Edits to a nanobody designed against a putative RNase H-like HicB family nuclease

The target was a putative bacterial RNase H-like HicB family nuclease, or possibly one domain of it: MKGYVVVFEGDEASGYSAYSPDLPGVIAAGDTRGETEQLMWEAMIEHVAALREMGESVPEPATCADATVVDISAA

The starting nanobody, numbered sequentially like the target, was: QVQLVESGGGVVQTGDSLMLSCTVSGHTLRNSAYGWFRQTPRKQREFVAAIADIGDITIYGNSVKGRFTVSRDNAKNMVYLRMNSLKPEDTAVYFCAVREGRRLVLLLAENYNYWGQGTQVTVSS

Computed backbone of the complex, before any changes:
């Protein structure tokens, strides 16, 4: 069973933000990576609860994610 | 103080298009999201669409997907709702709203801090 992918962006100087491709109505932002992760977890739970209360279907996790670093300076 | 003013409402016919605008004045905080909601006399307020500046996220209510487009112009502090293929069921007062803060659940009206006064859209048969 797949979980929801969460993407984190940012750094300690500018702060972090998070979103999930399969739950587009949820975003979080915080000063640290850990704070942002906690906020995102809480927001995802709240969002799913809101969808159910509204009678909407909850999107299933469908996104596969991978990441790599491409060094363009050698091209 | 943050203020929102909707414009562009009016009376149109089934199948027409209309674009609503929301002018946002006052301070705009980082990680803000903007939502459009609509209200009819007989129904509870319905989520229409939302746009957030993080990740360029847009989301639409099921009844308007494929027909409505939300967008923003940060330089002008404007949020837009383009409504295509309008139906009589789209008749409502449309409100724009903004949420400032670190956690944004865009579907919930209760998460939006500031609201406009609303603009009437009426779609005739």
């Amino acid at each position: 069973m797949k979980g929801y992918v969460v993407v984190f962006e940012g750094d300690e100087a500018s702060g972090y933000s998070a979103y999930s491709p399969d739950l587009p109505g949820v975003i979080a932002a915080g000063d640290t990576r850990g704070e942002t992760e906690q906020l995102m977890w809480e927001a995802m739970i709240e969002h799913v609860a809101a969808l159910r209360e509204m009678g909407e279907s909850v999107p299933e996790p469908a996104t596969c994610a991978d990441a790599t670093v491409v060094d363009i300076s050698a091209a | 103080q943050v203020q929102l003013v909707e414009s562009g409402g009016g009376v149109v016919q089934t199948g027409d298009s209309l674009m609503l605008s929301c002018t946002v004045s006052g301070h705009t905080l980082r990680n803000s999201a903007y939502g459009w909601f609509r209200q009819t006399p007989r129904k509870q307020r319905e989520f229409v669409a939302a746009i957030a500046d993080i990740g360029d996220i847009t989301i639409y209510g099921n009844s308007v997907k494929g027909r409505f487009t939300v967008s923003r112009d940060n330089a002008k502090n404007m949020v837009y709702l383009r409504m295509n293929s309008l139906k009589p069921e789209d008749t409502a007062v449309y409100f724009c709203a903004v949420r400032e803060g670190r956690r944004l659940v865009l579907l919930l009206a209760e998460n939006y801090n500031y609201w406009g006064q609303g603009t009437q859209v009426t779609v005739s048969s």

However plausible, the structures and binding effects reported here were computed and not measured.

1. Editing binder Arg103 to Ile, in CDR3, gave an interface predicted to be more stable. The arginine had lain against the target's helical Glu42 and Ala43 and formed a salt bridge with Glu46. Isoleucine gave up both glutamates, kept Ala43 and reached Leu39. A compact hydrocarbon side chain apparently suited this nonpolar patch better than a long, charged one. The mutant became the parent sequence, the best design so far and the base for further edits.

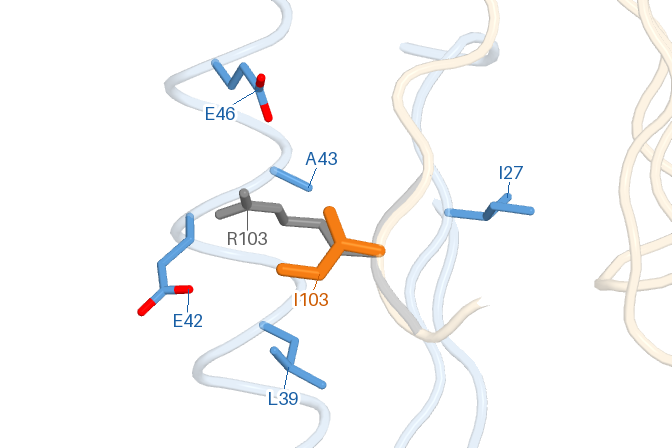
Arg103 to Ile near target Leu39, Glu42, Ala43 and Glu46, with the old side chain gray, the new one orange and target residues blue. The close-ups each come from a single predicted structure, whose polar contacts are dashed; some don't hold up in repeat predictions, and the text doesn't count them.

2. The mutant combining Ile103 to Val, Leu106 to Met and Leu108 to Tyr was predicted to bind more loosely than the parent sequence and was discarded. These CDR3 positions had contacted target Leu39 and Ala43, Gly25, and Glu46 and Ala50, respectively. The mutant could not be placed reliably on the target, so no new contacts could be read and no single edit blamed.

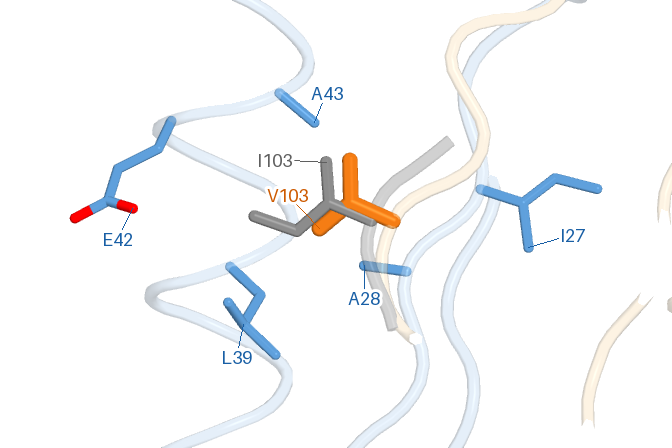
Ile103 to Val, with target Leu39, Glu42 and Ala43.

3. With Gly55 to Ile in CDR2, and Leu104 to Ile and Leu106 to Gln in CDR3, predicted binding deteriorated, and the parent sequence stood. The glycine had only grazed target Glu9 and Tyr19, whereas the leucines had formed backbone hydrogen bonds with target Ile27 and Gly25. The edits may have disturbed this strand-like pairing, but the mutant's position was too uncertain to tell.

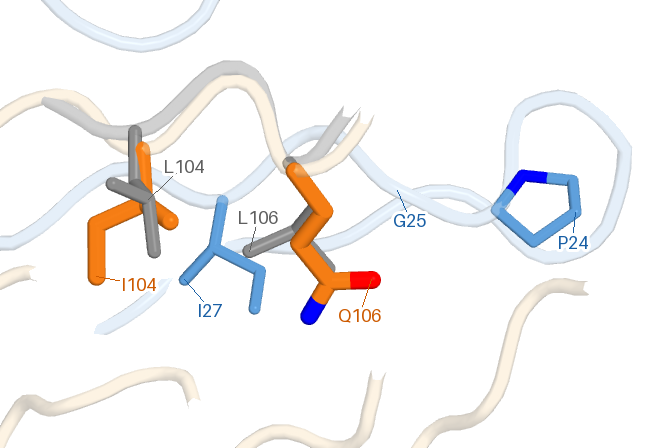
Leu106 to Gln and Leu104 to Ile, with target Pro24, Gly25 and Ile27.

4. Asn31 to Tyr, in CDR1, was a predicted loss for binding and was not kept. The asparagine had no consistent contact with the target in this parent sequence, and the mutant settled into no dependable arrangement. The contacts therefore offered no explanation.

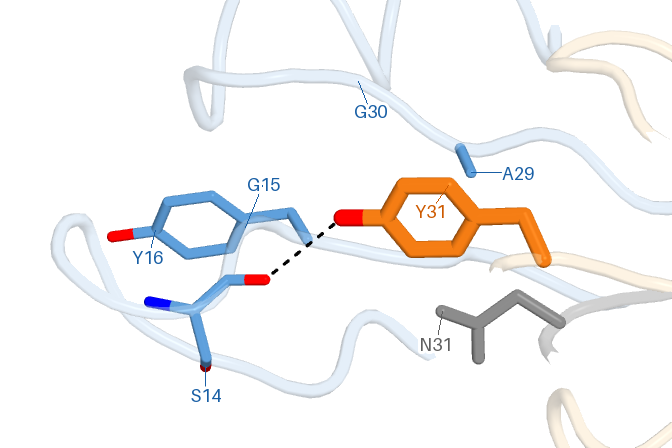
Asn31 to Tyr, with target Ser14, Ala29 and Gly30.

5. With Val105 edited to Leu in CDR3, the binder was expected to hold the target more strongly. Valine had rested against target Ala43, Glu46 and His47. Leucine kept the first two and reached Val26, so its extra length plausibly helped fill the space between the target's helix and strand. Binder Arg102 lost its salt bridge with target Asp31, and binder Leu108 its contact with Glu46, but the edit was carried forward.

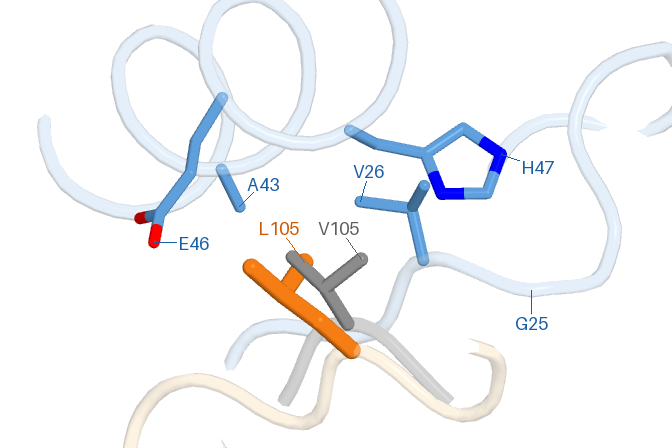
Val105 to Leu, with target Val26, Ala43, Glu46 and His47.

6. Asn31 to Tyr, now made alongside Leu105, gave a binder predicted to be better than the parent sequence and was retained. Here both asparagine and tyrosine lay against target Ala29, and the mutant added a salt bridge between binder Arg30 and target Asp31. The ring may have covered the small alanine more fully. Since the same edit had fared worse in mutant 4, its predicted value seemed to depend on the rest of the binder.

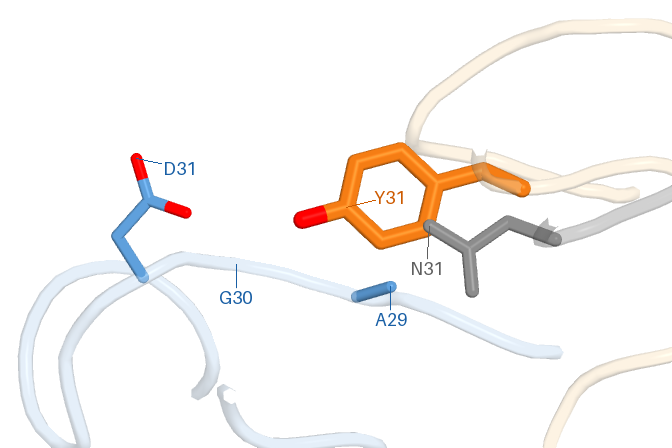
Asn31 to Tyr, with target Ala29, Gly30 and Asp31.

7. After Arg102 to Ala and Leu107 to Val, both in CDR3, the interface was computed to be far less stable, and the edits were dropped. The arginine had paired its backbone with target Ala29, lain against Leu39 and formed salt bridges with Asp31 and Glu35, while the leucine had contacted His47. No trustworthy complex emerged. Alanine cannot make those salt bridges, a likely cost, although the shorter valine may also have contributed.

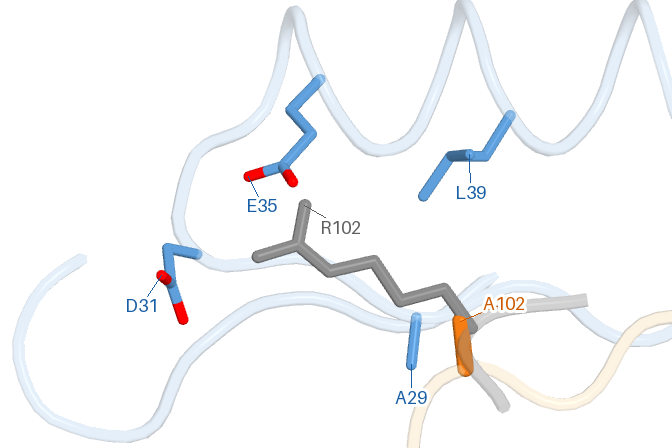
Arg102 to Ala, with target Ala29, Asp31, Glu35 and Leu39.

8. The mutant with Ile54 to Val in CDR2, and Arg99 to Leu and Asn111 to Lys in CDR3, was predicted to bind more tightly and became the parent sequence. Valine kept the isoleucine's contact with target Ser17 and added Ile27, which binder Leu106 ceased to touch. Position 99 made no lasting contact in either form. Lysine formed a salt bridge with target Glu46 where asparagine had made no stable contact. That charge pairing was an attractive explanation, but it was not isolated from the other edits.

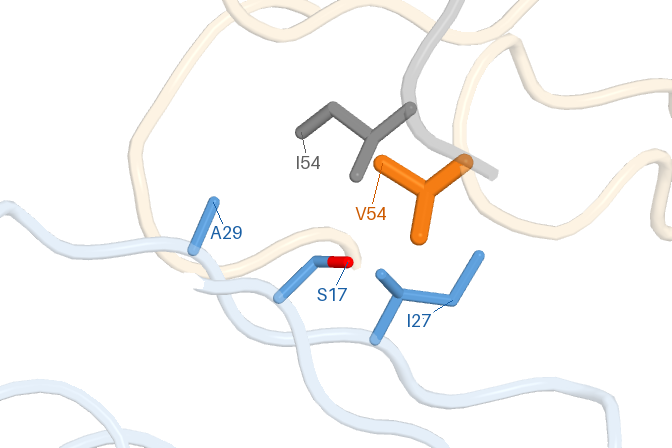
Ile54 to Val, with target Ser17, Ile27 and Ala29.

9. Following Tyr31 to Phe, Val54 to Ile and Ile103 to His, predicted binding deteriorated sharply, and none was kept. Phenylalanine still met target Ala29, while isoleucine at 54 retained Ser17 but lost Ile27. Histidine traded nonpolar contact with target Leu39 for a hydrogen bond to its backbone and lay against Glu42 and Ala43. A polar ring may have suited this patch poorly, though its share of the loss was unknown.

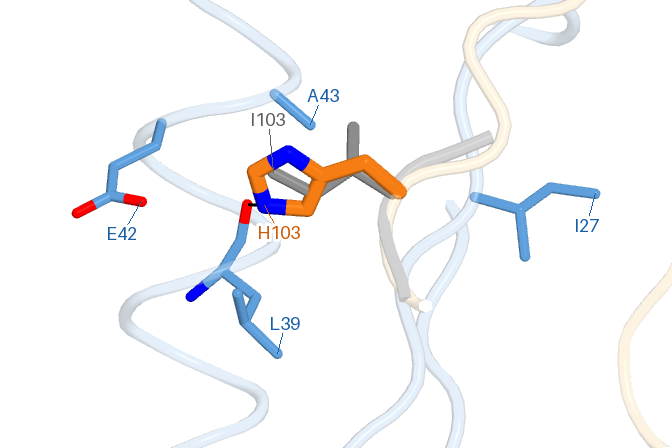
Ile103 to His, with target Leu39, Glu42 and Ala43.

10. Together, Arg30 to Tyr, Leu108 to Tyr and Lys111 to His counted as a predicted loss, leaving the parent sequence unchanged. Tyrosine at 108 extended the leucine's contact with target Ala50 to Met54 and His47, hydrogen bonding to the latter. However, binder positions 30 and 111 lost their salt bridges with target Asp31 and Glu46. Binder Val54 also lost target Ile27, and binder Leu105 lost Ala43 and His47. These losses may have outweighed the ring's wider reach.

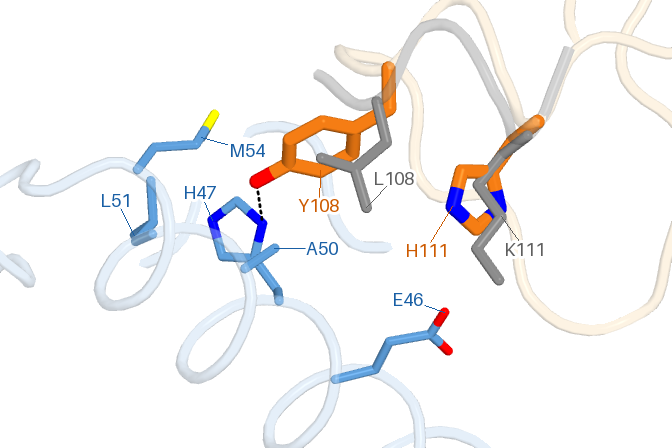
Leu108 to Tyr and Lys111 to His, with target Glu46, His47, Ala50 and Met54.

11. Edited by Ile59 to Tyr in CDR2 and Ile103 to Leu, the binder was expected to hold the target far less strongly, and the mutant was set aside. Tyrosine added target Gly25 and His47 to the existing Pro24 contact, leucine met Leu39 and Ala43 as isoleucine had, and binder Arg102 gained contact with target Ala29. These contacts did not explain so large a decline.

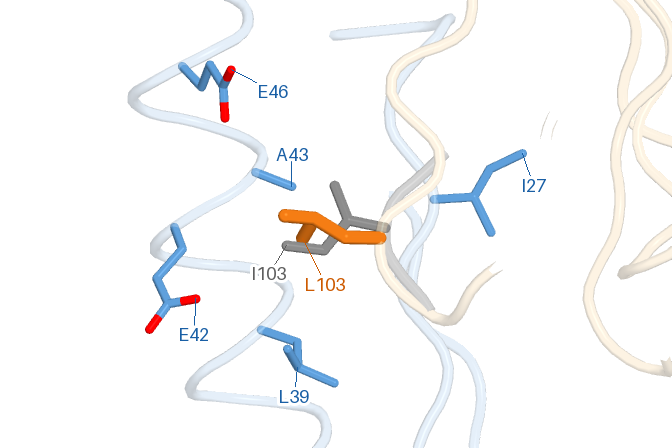
Ile103 to Leu, with target Leu39, Ala43 and Glu46.

12. Ala52 to Tyr in CDR2, with Leu108 to Phe, gave a binder predicted to be better, and both edits were carried forward. Alanine had only brushed target Ile27, whereas tyrosine lay against Ile27 and Ser17 and hydrogen bonded to the serine, taking over contacts from binder Val54. Phenylalanine spread from target Ala50 across His47, Leu51 and Met54, a largely nonpolar helical surface well suited to a ring. Elsewhere, binder Tyr31 gained a hydrogen bond to the backbone of target Gly30, and binder Leu105 lost Val26. Either ring, or both, could have supplied the benefit.

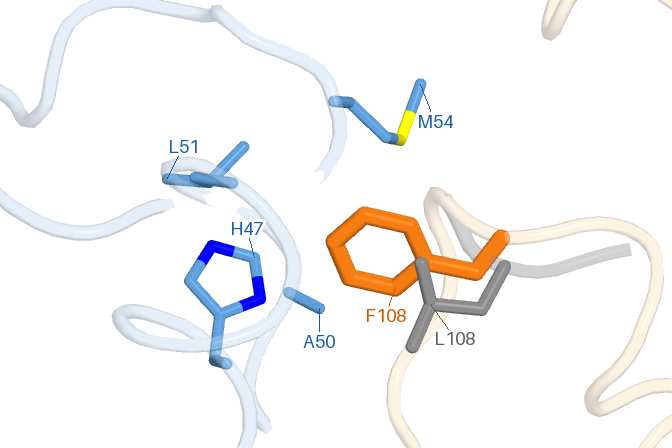
Leu108 to Phe, with target His47, Ala50, Leu51 and Met54.

13. Arg102 to Ser with Leu105 to Thr left the modelled interface much less stable, and the parent sequence was retained. Serine preserved the backbone pairing with target Ala29 and the Leu39 contact, and added a hydrogen bond to the Ala29 backbone, but the salt bridges with Asp31 and Glu35 disappeared. Threonine only skimmed target Gly25, Val26 and His47, where leucine had sat against Ala43, Glu46 and His47. Backbone pairing evidently did not compensate for the combined loss of charge and nonpolar bulk.

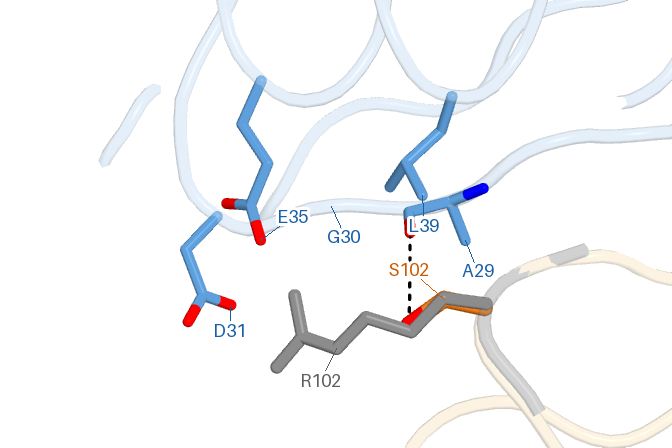
Arg102 to Ser, with target Ala29, Asp31, Glu35 and Leu39.

14. The mutant carrying Tyr31 to Pro, Leu105 to Phe and Leu106 to Phe was predicted to bind more loosely and was discarded. Proline kept target Ala29 but could not reproduce the tyrosine's hydrogen bonds to Gly30 and Asp31. The phenylalanines kept the leucines' contacts, adding target Val26 at position 105 and Ile27 at 106, while binder Leu104 lost its side-chain contact with Ile27. Lost hydrogen bonds or crowding within CDR3 might have been responsible.

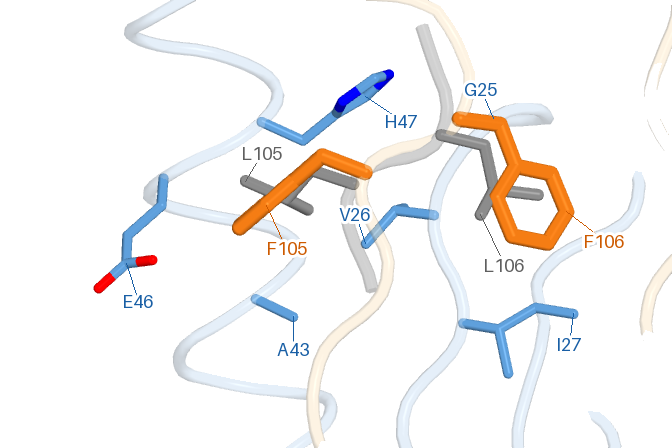
Leu105 to Phe and Leu106 to Phe, with target Gly25, Val26, Ile27, Ala43 and His47.

15. After Tyr52 to Phe and Leu104 to Ile, modelled binding deteriorated greatly, and neither edit was adopted. Phenylalanine kept target Ile27 but, lacking the hydroxyl, lost both the hydrogen bond and the contact with Ser17. Isoleucine preserved the leucine's backbone and side-chain interactions with Ile27, and binder Ile57 lost target Tyr19. The hydroxyl was the visible difference, but Leu104 to Ile had also appeared in the poorer mutant 3 and could not be cleared.

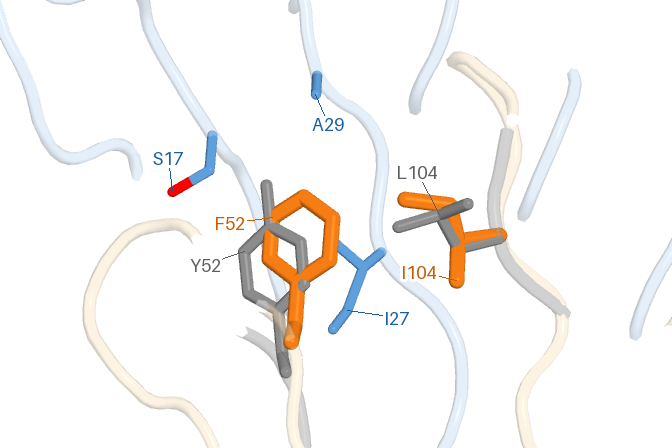
Leu104 to Ile and Tyr52 to Phe, with target Ser17, Ile27 and Ala29.

16. Ile59 to Trp with Leu106 to Glu amounted to a predicted loss, so the parent sequence remained. Tryptophan reached target Tyr19 and Gly25 as well as Pro24, and binder Leu107 also gained Pro24. Glutamate kept the leucine's backbone bond and contact with target Gly25. Placing a charge there without a partner may have been costly, but the contacts did not establish a cause.

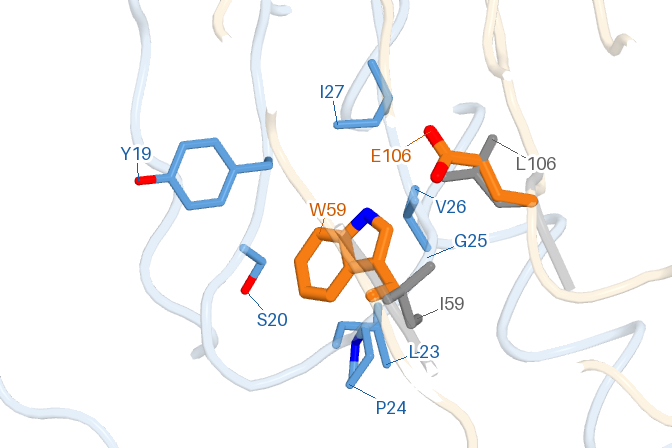
Ile59 to Trp and Leu106 to Glu, with target Tyr19, Pro24 and Gly25.

17. With Leu106 to His, Leu107 to Val and Phe108 to Trp, the binder was expected to hold the target much less strongly, and the mutant was dropped. The original residues had spanned the target from Gly25 through His47 to Ala50, Leu51 and Met54. The mutant's placement was unresolved. Reshaping three adjacent residues may have spoiled this fit, and Leu107 to Val had also featured in the steep predicted decline of mutant 7.

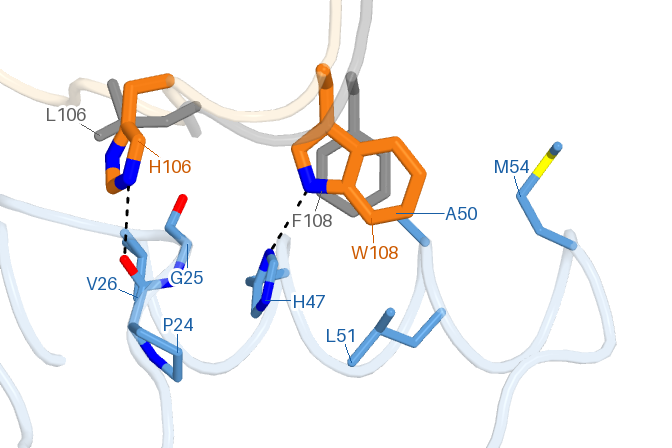
Phe108 to Trp and Leu106 to His, with target Gly25, His47, Ala50, Leu51 and Met54.

18. Val54 to Leu with Leu105 to Ile gave a binder predicted to be on par with the parent sequence, which was kept. Position 54 stayed marginal, grazing target Ser17 and now Ser14. Isoleucine at 105 exchanged target Ala43 for Val26 while keeping Glu46 and His47. Binder Tyr31 gained contact with target Gly30, and binder Phe108 lost His47. These similar aliphatic side chains appeared to redistribute contacts with little net effect.

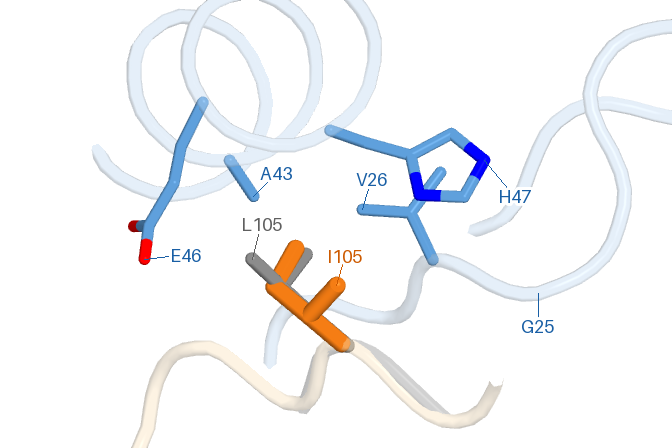
Leu105 to Ile, with target Val26, Ala43, Glu46 and His47.

19. After Ser32 to Ala in CDR1, Gly55 to Arg and Leu107 to Met, the interface was computed to be about as stable as before, and the edits were not carried forward. Position 32 had no persistent contact either way. Unlike glycine, arginine engaged the target, forming a salt bridge with Glu9, hydrogen bonding to the backbones of Glu9 and Gly15, and lying against Ser17. Methionine only brushed target Pro24 and His47, where leucine had sat firmly against His47. A gain at one site may have offset a loss at the other.

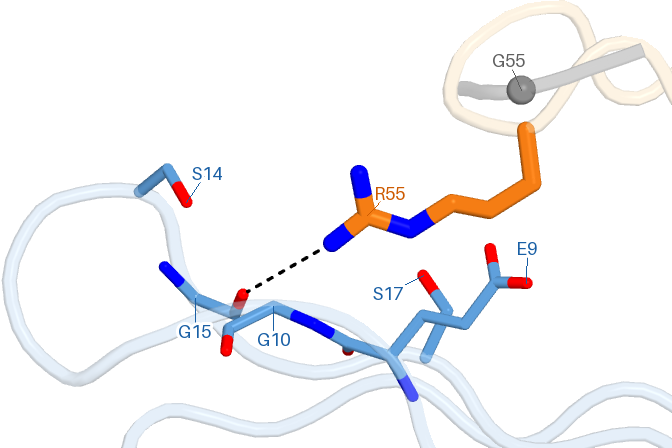
Gly55 to Arg, with target Glu9, Gly15 and Ser17.

The best design overall was mutant 12, which was predicted to bind far better than the start, with a confidently modelled interface. It carried Asn31 to Tyr, Ala52 to Tyr, Ile54 to Val, Arg99 to Leu, Arg103 to Ile, Val105 to Leu, Leu108 to Phe and Asn111 to Lys.

Its sequence was: QVQLVESGGGVVQTGDSLMLSCTVSGHTLRYSAYGWFRQTPRKQREFVAAIYDVGDITIYGNSVKGRFTVSRDNAKNMVYLRMNSLKPEDTAVYFCAVLEGRILLLLFAEKYNYWGQGTQVTVSS

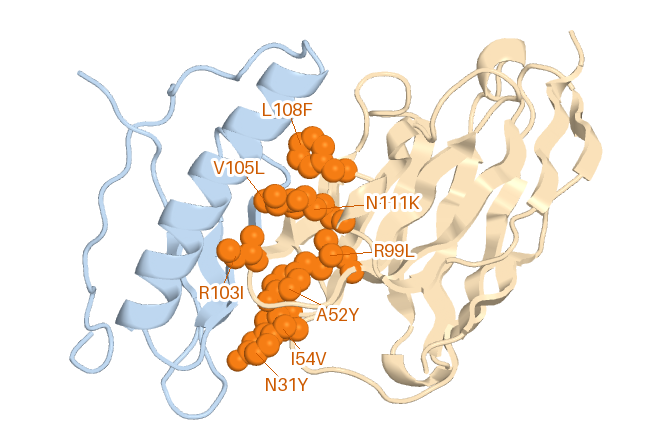
The final complex, with the target pale blue, the binder pale orange and side chains that differ from the start as orange spheres.

The predictions favored a CDR3 that paired its backbone, at binder positions 102, 104 and 106, with target Ala29, Ile27 and Gly25 while laying nonpolar side chains against the helix. These were isoleucine at 103 for target Leu39 and Ala43, leucine or possibly isoleucine at 105 near Glu46 and His47, leucine at 107 for His47, and phenylalanine at 108 for Ala50, Leu51 and Met54. Positive charges flanked this stretch, with binder Arg102 facing target Asp31 and Glu35, and binder Lys111 facing Glu46. Outside CDR3, the predictions favored tyrosines that combined a ring with hydrogen bonding, at 31 beside target Ala29 to Asp31 and at 52 beside Ser17 and Ile27, supported by binder Ile57 and Ile59 near target Tyr19 and Pro24.

The predictions disfavored removing those charges or the hydroxyl at binder position 52, replacing Ile103, Leu104 or Leu106, shortening Leu107, putting threonine at 105, or placing a large ring at 59. Each of these was tested alongside other edits, so the individual costs remained uncertain, and extra contacts alone did not ensure stronger predicted binding.